A leucine on one strand of the target, a CENP-V/GFA domain-containing protein from Rhodospirillales, lay against several hydrophobic side chains of the starting nanobody (VHH). Around it were acidic residues and loops bearing tyrosine, methionine and proline. All structures and binding outcomes described here were computed, and none was measured.

Target sequence: MTYEGGCLCGAVRYRIEGEPLSAGYCHCRMCQRAAGAPVVAWVAFPRADFRFVRGQPDRFRASARAVRRFCSQCGTALTFEYSGDTGTVDVTIASLDDPGAAEPMYQIWTSSRIPWLHLEGSGPAYEGDAPGTPRN

Starting nanobody, numbered sequentially rather than by an antibody scheme: DVQLQESGGGLVQAGGSLRLSCAASGSLSKFRVLGWWRQAPGKEREFVARIVFQSEIKLADSVKGRFTISIDSAENTLALQMNRLKPEDTAVYYCFAFNRRLYWGQGTQVTVSS

Backbone model:
């Protein structure tokens, strides 16, 4: 399988060759602020299957453990990665050329979901990260 | 620090069956995704099957109707039941586990003779 996408202005493009690992919505405050959106839909791929094919994104180190990549020309949020070589990359579904090819199957960080946003029928919802929500 | 170990590979005649198992050093319930990839000699890695949140299953089109993926919670193992095997199914089969980090097993050889 091949997935392609990029930023709004066309300066940054990427290509993925392979099957996605999972897809979901993230309601965390960092995703909301980074994208300027009430929620962000992400699709995860093995890092080995992903490459930028045009341009270079700029990056923002949101923490010691997290790096976000985006287009410096138009601001489109493109990827999220944890530091430490986790072997994966998350891609914004909305930056795919065909966003319908990656359907979200769950929601995470609903503890910070904006109260007027309702996403029914998108699979299980977790107050924190999934499946690692701690037990009491 | 998570270790995955496949077992159950071997030589089988076309039309036969094999059951692969993948044992983990930690609980499988901590992973968002569990699955199987395979790699034939000289070819790119190919997706076979995955299970997400221990419930949502996807199989590659080439194995639909022949392969079944499952989790044995009591044994803490991921299984791949392979039926109606074809020579094209010959490969090294790897289990994988993913939450925030992607882990791979060592692989087990499956050989299907015509």
């Amino acid at each position: 399988m091949t997935y392609e996408g990029g930023c709004l202005c066309g300066a940054v493009r990427y290509r993925i060759e392979g099957e996605p690992l999972s897809a979901g919505y993230c309601h965390c405050r960092m995703c909301q602020r980074a994208a300027g959106a009430p929620v962000v839909a992400w699709v995860a791929f093995p890092r080995a299957d992903f490459r930028f094919v045009r341009g270079q994104p700029d990056r923002f180190r949101a923490s010691a453990r997290a790096v976000r990549r985006f287009c410096s020309q138009c601001g489109t949020a493109l990827t999220f990665e944890y530091s430490g070589d986790t072997g994966t990359v998350d891609v914004t579904i909305a930056s795919l050329d065909d966003p319908g090819a990656a359907e979200p199957m769950y929601q995470i960080w609903t503890s910070s979901r904006i109260p007027w946003l309702h996403l029914e029928g998108s699979g299980p919802a977790y107050e924190g990260d999934a499946p690692g929500t701690p037990r009491n | 620090d998570v270790q995955l170990q496949e077992s159950g590979g071997g030589l089988v005649q076309a039309g036969g069956s094999l059951r692969l198992s993948c044992a983990a050093s930690g609980s499988l319930s901590k992973f968002r995704v569990l699955g199987w990839w395979r790699q034939a000699p000289g070819k790119e890695r190919e997706f076979v099957a995955r299970i997400v949140f221990q419930s949502e299953i996807k199989l590659a089109d080439s194995v639909k109707g022949r392969f079944t993926i499952s989790i044995d919670s009591a044994e803490n193992t991921l299984a791949l039941q392979m039926n109606r095997l074809k020579p094209e199914d010959t490969a090294v089969y790897y289990c994988f586990a993913f939450n925030r980090r992607l882990y791979w097993g060592q692989g087990t050889q499956v050989t299907v003779s015509s």

That leucine, target L21, met binder W37, F96, F98 and L102. Each candidate was compared with the baseline, the best design up to that point. All mutations were in the binder.

The first candidate carried F31Y in CDR1, where the phenylalanine had no lasting contact with the target. The predicted stability of the complex was essentially unchanged. Y31 only grazed target P131, so the added hydroxyl probably had little to engage. The baseline was kept.

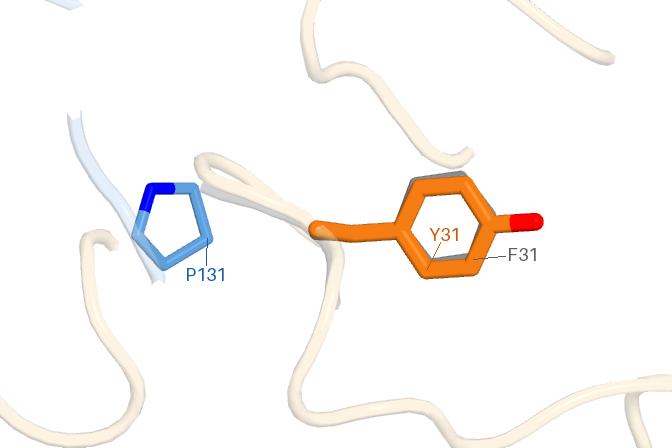
F31Y beside target P131, with the old side chain in gray, the new one in orange and target residues in blue. Each close-up shows one of several predicted models, with close polar atoms joined by dashes; the description keeps to bonds found in a majority of the models.

R100Y replaced a CDR3 arginine that formed a salt bridge with target D129 and lay against and hydrogen-bonded to target Y82, but also sat near the like charge of target R65. By the model, this candidate was about as likely to bind as the baseline. Y100 rested against target Y82, T86 and P134 and made a backbone hydrogen bond to T88, while binder N99 reached target G132. These gains and the relief of repulsion may have offset the lost salt bridge. R100 was retained.

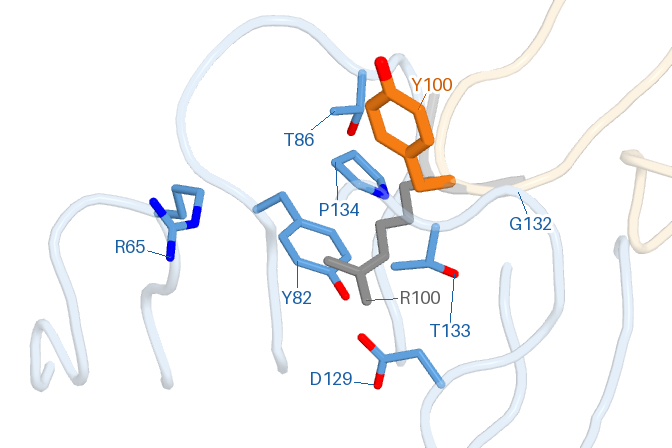
R100Y among target R65, Y82, T86, D129 and P134.

V52F/F98Y combined mutations in CDR2 and CDR3. V52 had touched target M105, and F98 had lain against target L21, A44 and T88. The pair was predicted to stabilize the complex and became the baseline. F52 spread across target S22, M105 and Y106, while Y98 kept its predecessor's partners. Binder R100 gained a backbone hydrogen bond to target T88, whereas binder R50 lost its salt bridge to target E19 and its hydrogen bonds to the P20 and L21 backbone. Broader nonpolar coverage by F52 was a plausible cause, but neither mutation was tested alone.

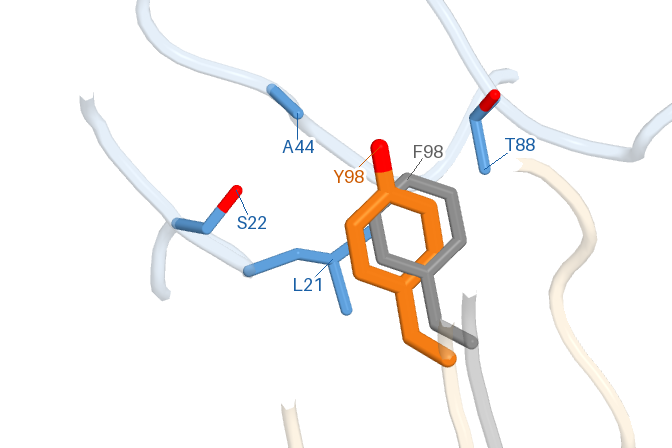
F98Y with target L21, S22, A44 and T88.

I57T altered a CDR2 residue with no persistent target contact. The model found binding neither more nor less likely. T57 also stayed clear of the target, which probably explained the indifference, although binder R100 regained a hydrogen bond to target Y82. The mutation was not adopted.

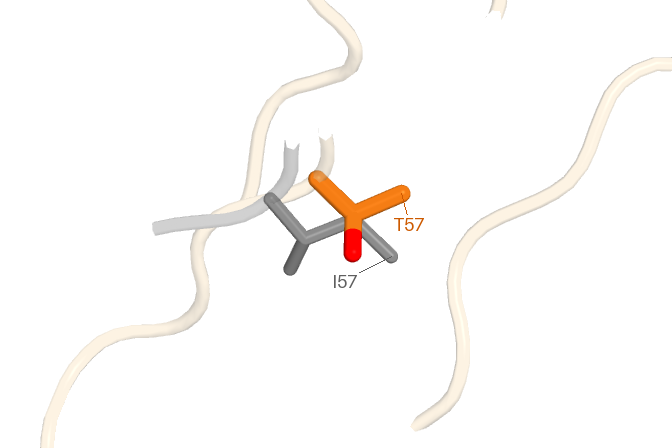
I57T, with no target residue near enough to be drawn.

In F52R/N99T, the phenylalanine being replaced had covered target S22, M105 and Y106, and the CDR3 asparagine had only brushed target A130. This candidate was predicted to destabilize the complex severely and was dropped. It could not be placed reliably on the target, so new contacts were unknown. A charged arginine may have been ill suited to the largely nonpolar patch, but N99T could also have contributed.

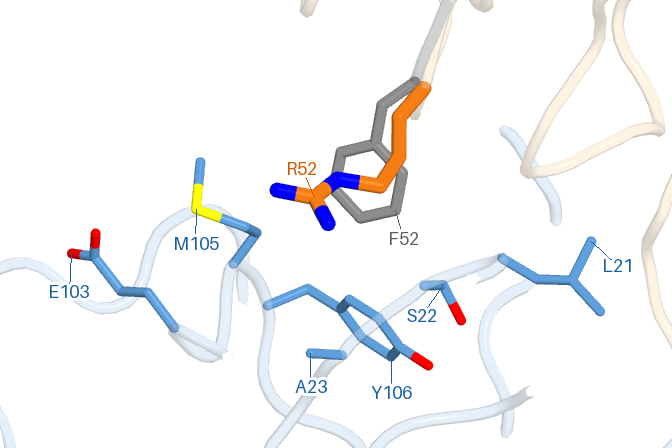
F52R laid onto the earlier design's pose, near target S22, E103, M105 and Y106.

F53G removed a CDR2 ring that rested on target Y106, Y126 and A130. The candidate was less likely to bind, by the model. G53 made no sustained contact, and a hydrogen bond from binder R100 to target Y82 evidently did not compensate. Leaving the target's tyrosines without an aromatic partner was the likely cost, and F53 stayed.

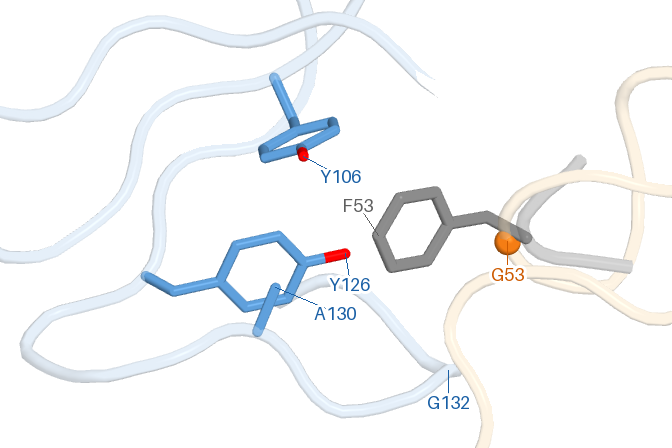
F53G with target Y106, Y126, A130 and G132.

R50V changed a CDR2 arginine that, in this baseline, only skimmed target P20 and L21. The model rated the candidate far less likely to bind and gave no dependable binding geometry. The faint contacts of R50 did not explain so large an effect, though its charge near target E19 or a role in supporting the binder's own structure may have mattered. The baseline stood.

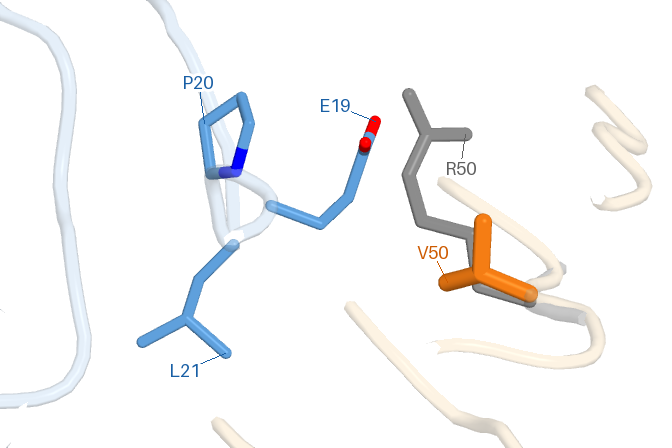
R50V superimposed on the earlier design's pose, beside target E19, P20 and L21.

F96H exchanged one ring for another at a CDR3 position that lay against target L21. A large destabilization of the complex was predicted, and the mutation was rejected. No trustworthy arrangement of the two proteins emerged. Histidine's ring nitrogens need hydrogen-bond partners, which a leucine side chain cannot supply, so burying polarity here may have been costly.

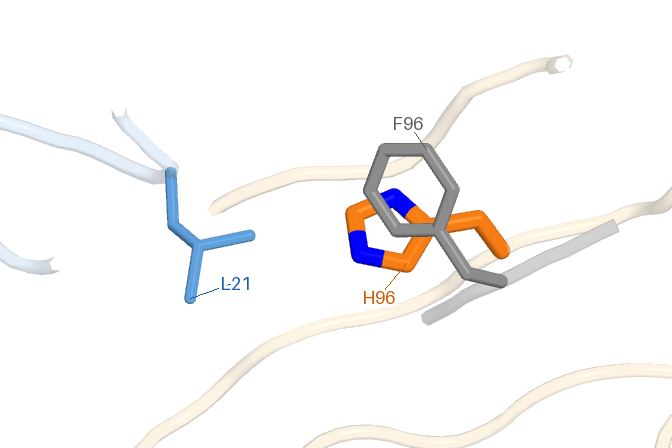
F96H next to target L21.

F53S put a small polar residue in place of the ring on target Y106, Y126 and A130. It was predicted to destabilize the complex. S53 made only a glancing contact with target Y126, and binder R100 lost its backbone hydrogen bond to target T88. Like glycine, serine seemed too small to cover this surface, and it was not kept.

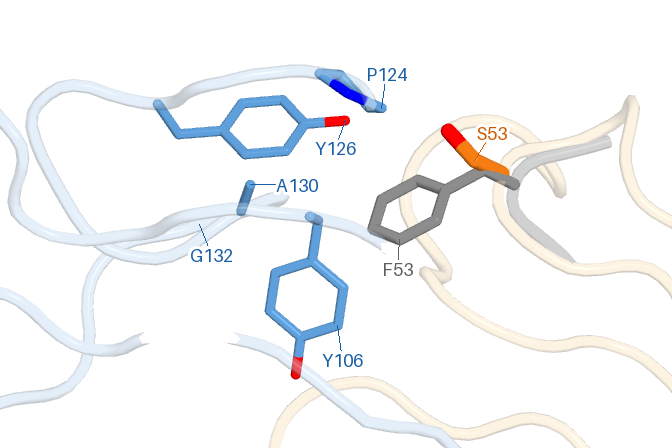
F53S with target Y106, P124, Y126, A130 and G132.

R32Y/R50Q removed two arginines. R32, in CDR1, had hydrogen-bonded to target Y106, leaned on Y106 and A130, and formed a salt bridge with D129; R50 had lightly touched target P20 and L21. By the model, binding became much less likely, and the baseline was unchanged. The complex could not be modelled with confidence. The earlier R50V result made the loss of R50 a suspect, but the effect of R32Y could not be separated.

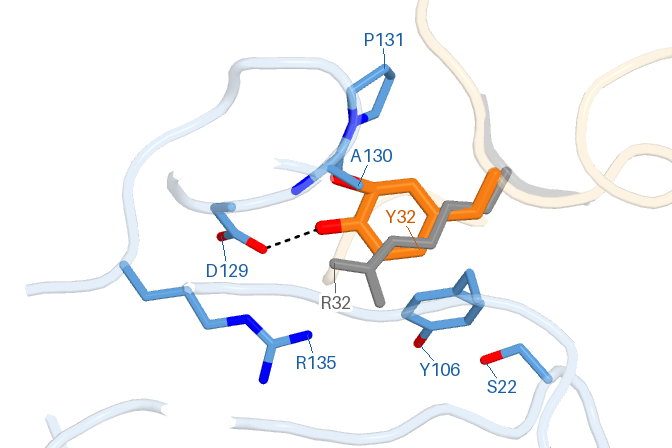
R32Y with target S22, Y106, D129, A130, P131 and R135.

F96A cut the ring beside target L21 down to a methyl group. The predicted stability of the complex remained about the same. A96 had no regular target contact, but binder W37 now lay against target L21 and may have compensated. Taken with F96H, this suggested that the position tolerated a loss of bulk better than a polar ring. F96 remained in the baseline.

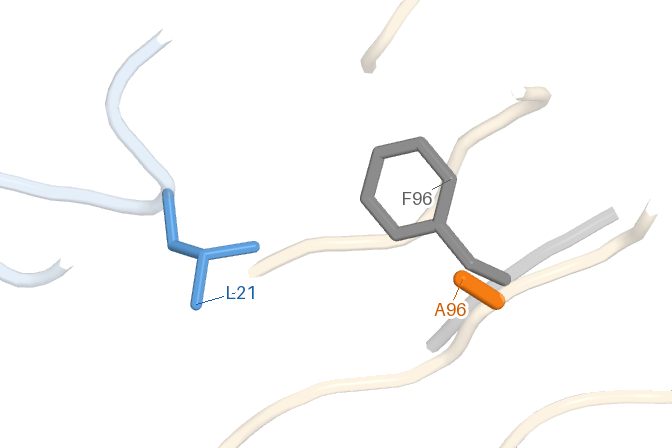
F96A next to target L21.

V33S replaced a CDR1 valine that was in marginal contact with target L21 and S22. The candidate was more likely to bind, by the model, and became the baseline. S33 hydrogen-bonded to the backbone of target L21. Binder R32 and N99 also gained hydrogen bonds, to target T133 and the G132 backbone respectively, and binder Y98 reached target S22. The small hydroxyl side chain probably satisfied a backbone group on the target strand that valine could not.

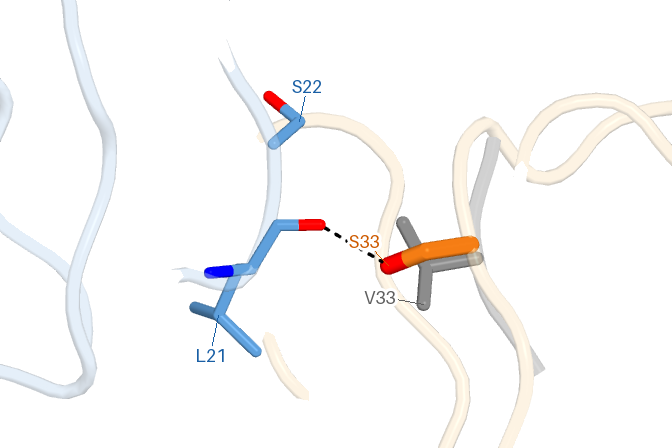
V33S beside target L21 and S22.

F52L substituted an aliphatic side chain for the ring over target S22, M105 and Y106. It was predicted neither to stabilize nor to destabilize the complex appreciably. L52 kept target S22 and M105 but not Y106, and binder R32 lost its hydrogen bond to target T133. A sizeable hydrophobic residue thus appeared sufficient, whether aromatic or not. F52 was retained.

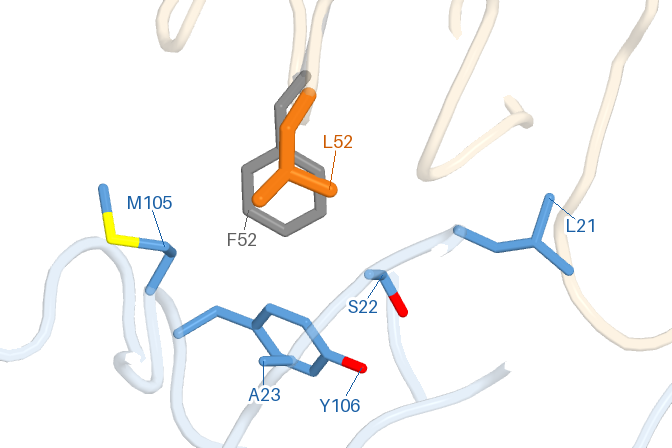
F52L with target L21, S22, A23, M105 and Y106.

R32F replaced the arginine that lay against and hydrogen-bonded to target Y106 and formed a salt bridge with D129, along with its newer hydrogen bond to T133. The mutation was predicted to stabilize the complex and entered the baseline. F32 nestled among target S22, Y106, Y126 and A130. Binder F53 reached target M105, binder L102 reached target T88, and binder R100 gained a salt bridge to target D90 while leaving Y82. Binder N99 lost its hydrogen bonds to target G132 and T133. Burying a ring among the tyrosines probably outweighed the lost polar bonds, which also pointed to R50Q as the likelier liability in R32Y/R50Q.

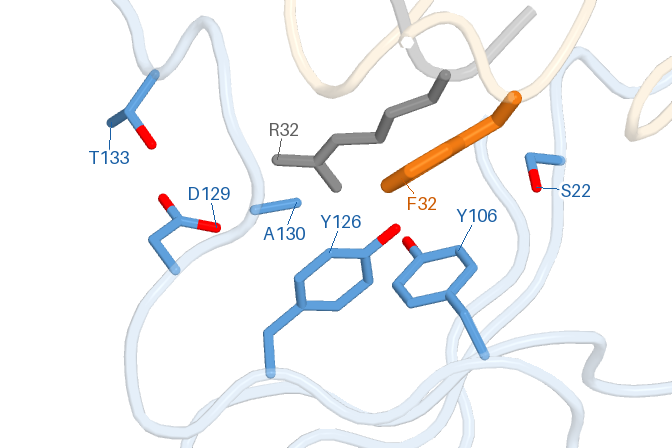
R32F among target S22, Y106, Y126, D129, A130 and T133.

F53S was then tested on this baseline, in which F53 rested on target M105, Y106 and P124. Here the candidate was far less likely to bind, by the model, and was discarded. S53 held no stable contact. Binder K58 no longer lay against target E19, nor binder L102 against target T88, and N99 lost its hydrogen bond to target P131. New hydrogen bonds from binder R50, N99 and L102 to the target backbone did not make up the difference. The penalty exceeded that of the earlier F53S, perhaps because F32 and F53 now shared the surface around target Y106.

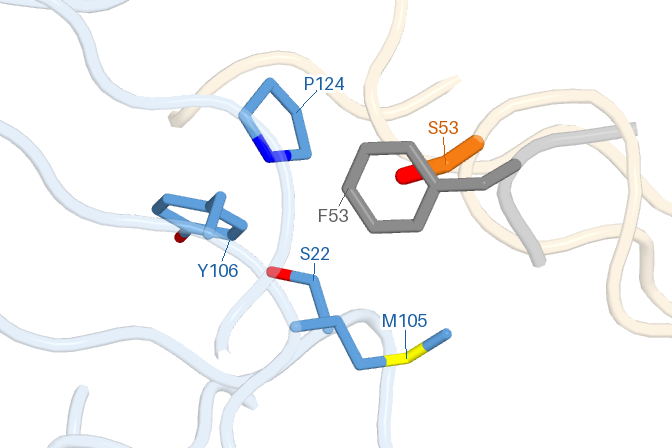
F53S with target S22, M105, Y106 and P124.

The best design overall carried R32F/V33S/V52F/F98Y. By the model, it was far more likely to bind than the starting nanobody, although its predicted interface was only moderately confident.

Final sequence: DVQLQESGGGLVQAGGSLRLSCAASGSLSKFFSLGWWRQAPGKEREFVARIFFQSEIKLADSVKGRFTISIDSAENTLALQMNRLKPEDTAVYYCFAYNRRLYWGQGTQVTVSS

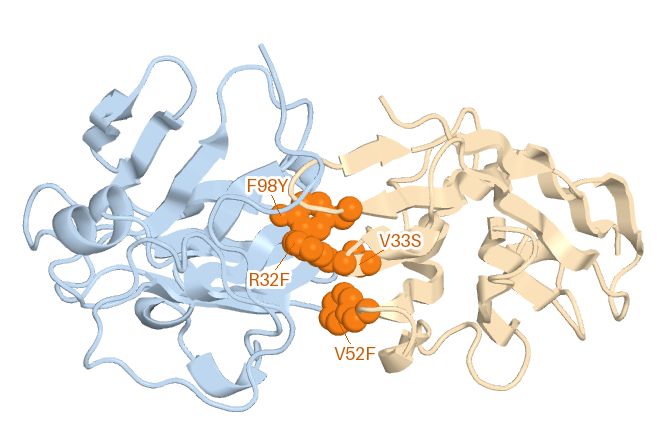
The whole final complex, with the target in pale blue, the binder in pale orange and side chains that differ from the start as orange spheres.

Overall, the predictions favored hydrophobic coverage of two target patches. Around target M105, Y106 and Y126, they favored phenylalanine at binder positions 32 and 53 and phenylalanine or leucine at 52. Around target L21, the preferred design placed binder F96, Y98 and L102, with alanine tolerated at 96 and a serine at 33 to hydrogen-bond to the target backbone. Its salt bridges linked binder R45 to target D49, K58 to E19, and R100 to D90 and D129, although tyrosine served about as well at 100 in the starting design. The mutations tried at binder positions 31 and 57 made little difference. The predictions disfavored small residues at 53, histidine at 96, the F52R/N99T pair, and both candidates that replaced R50, despite its sparse contacts.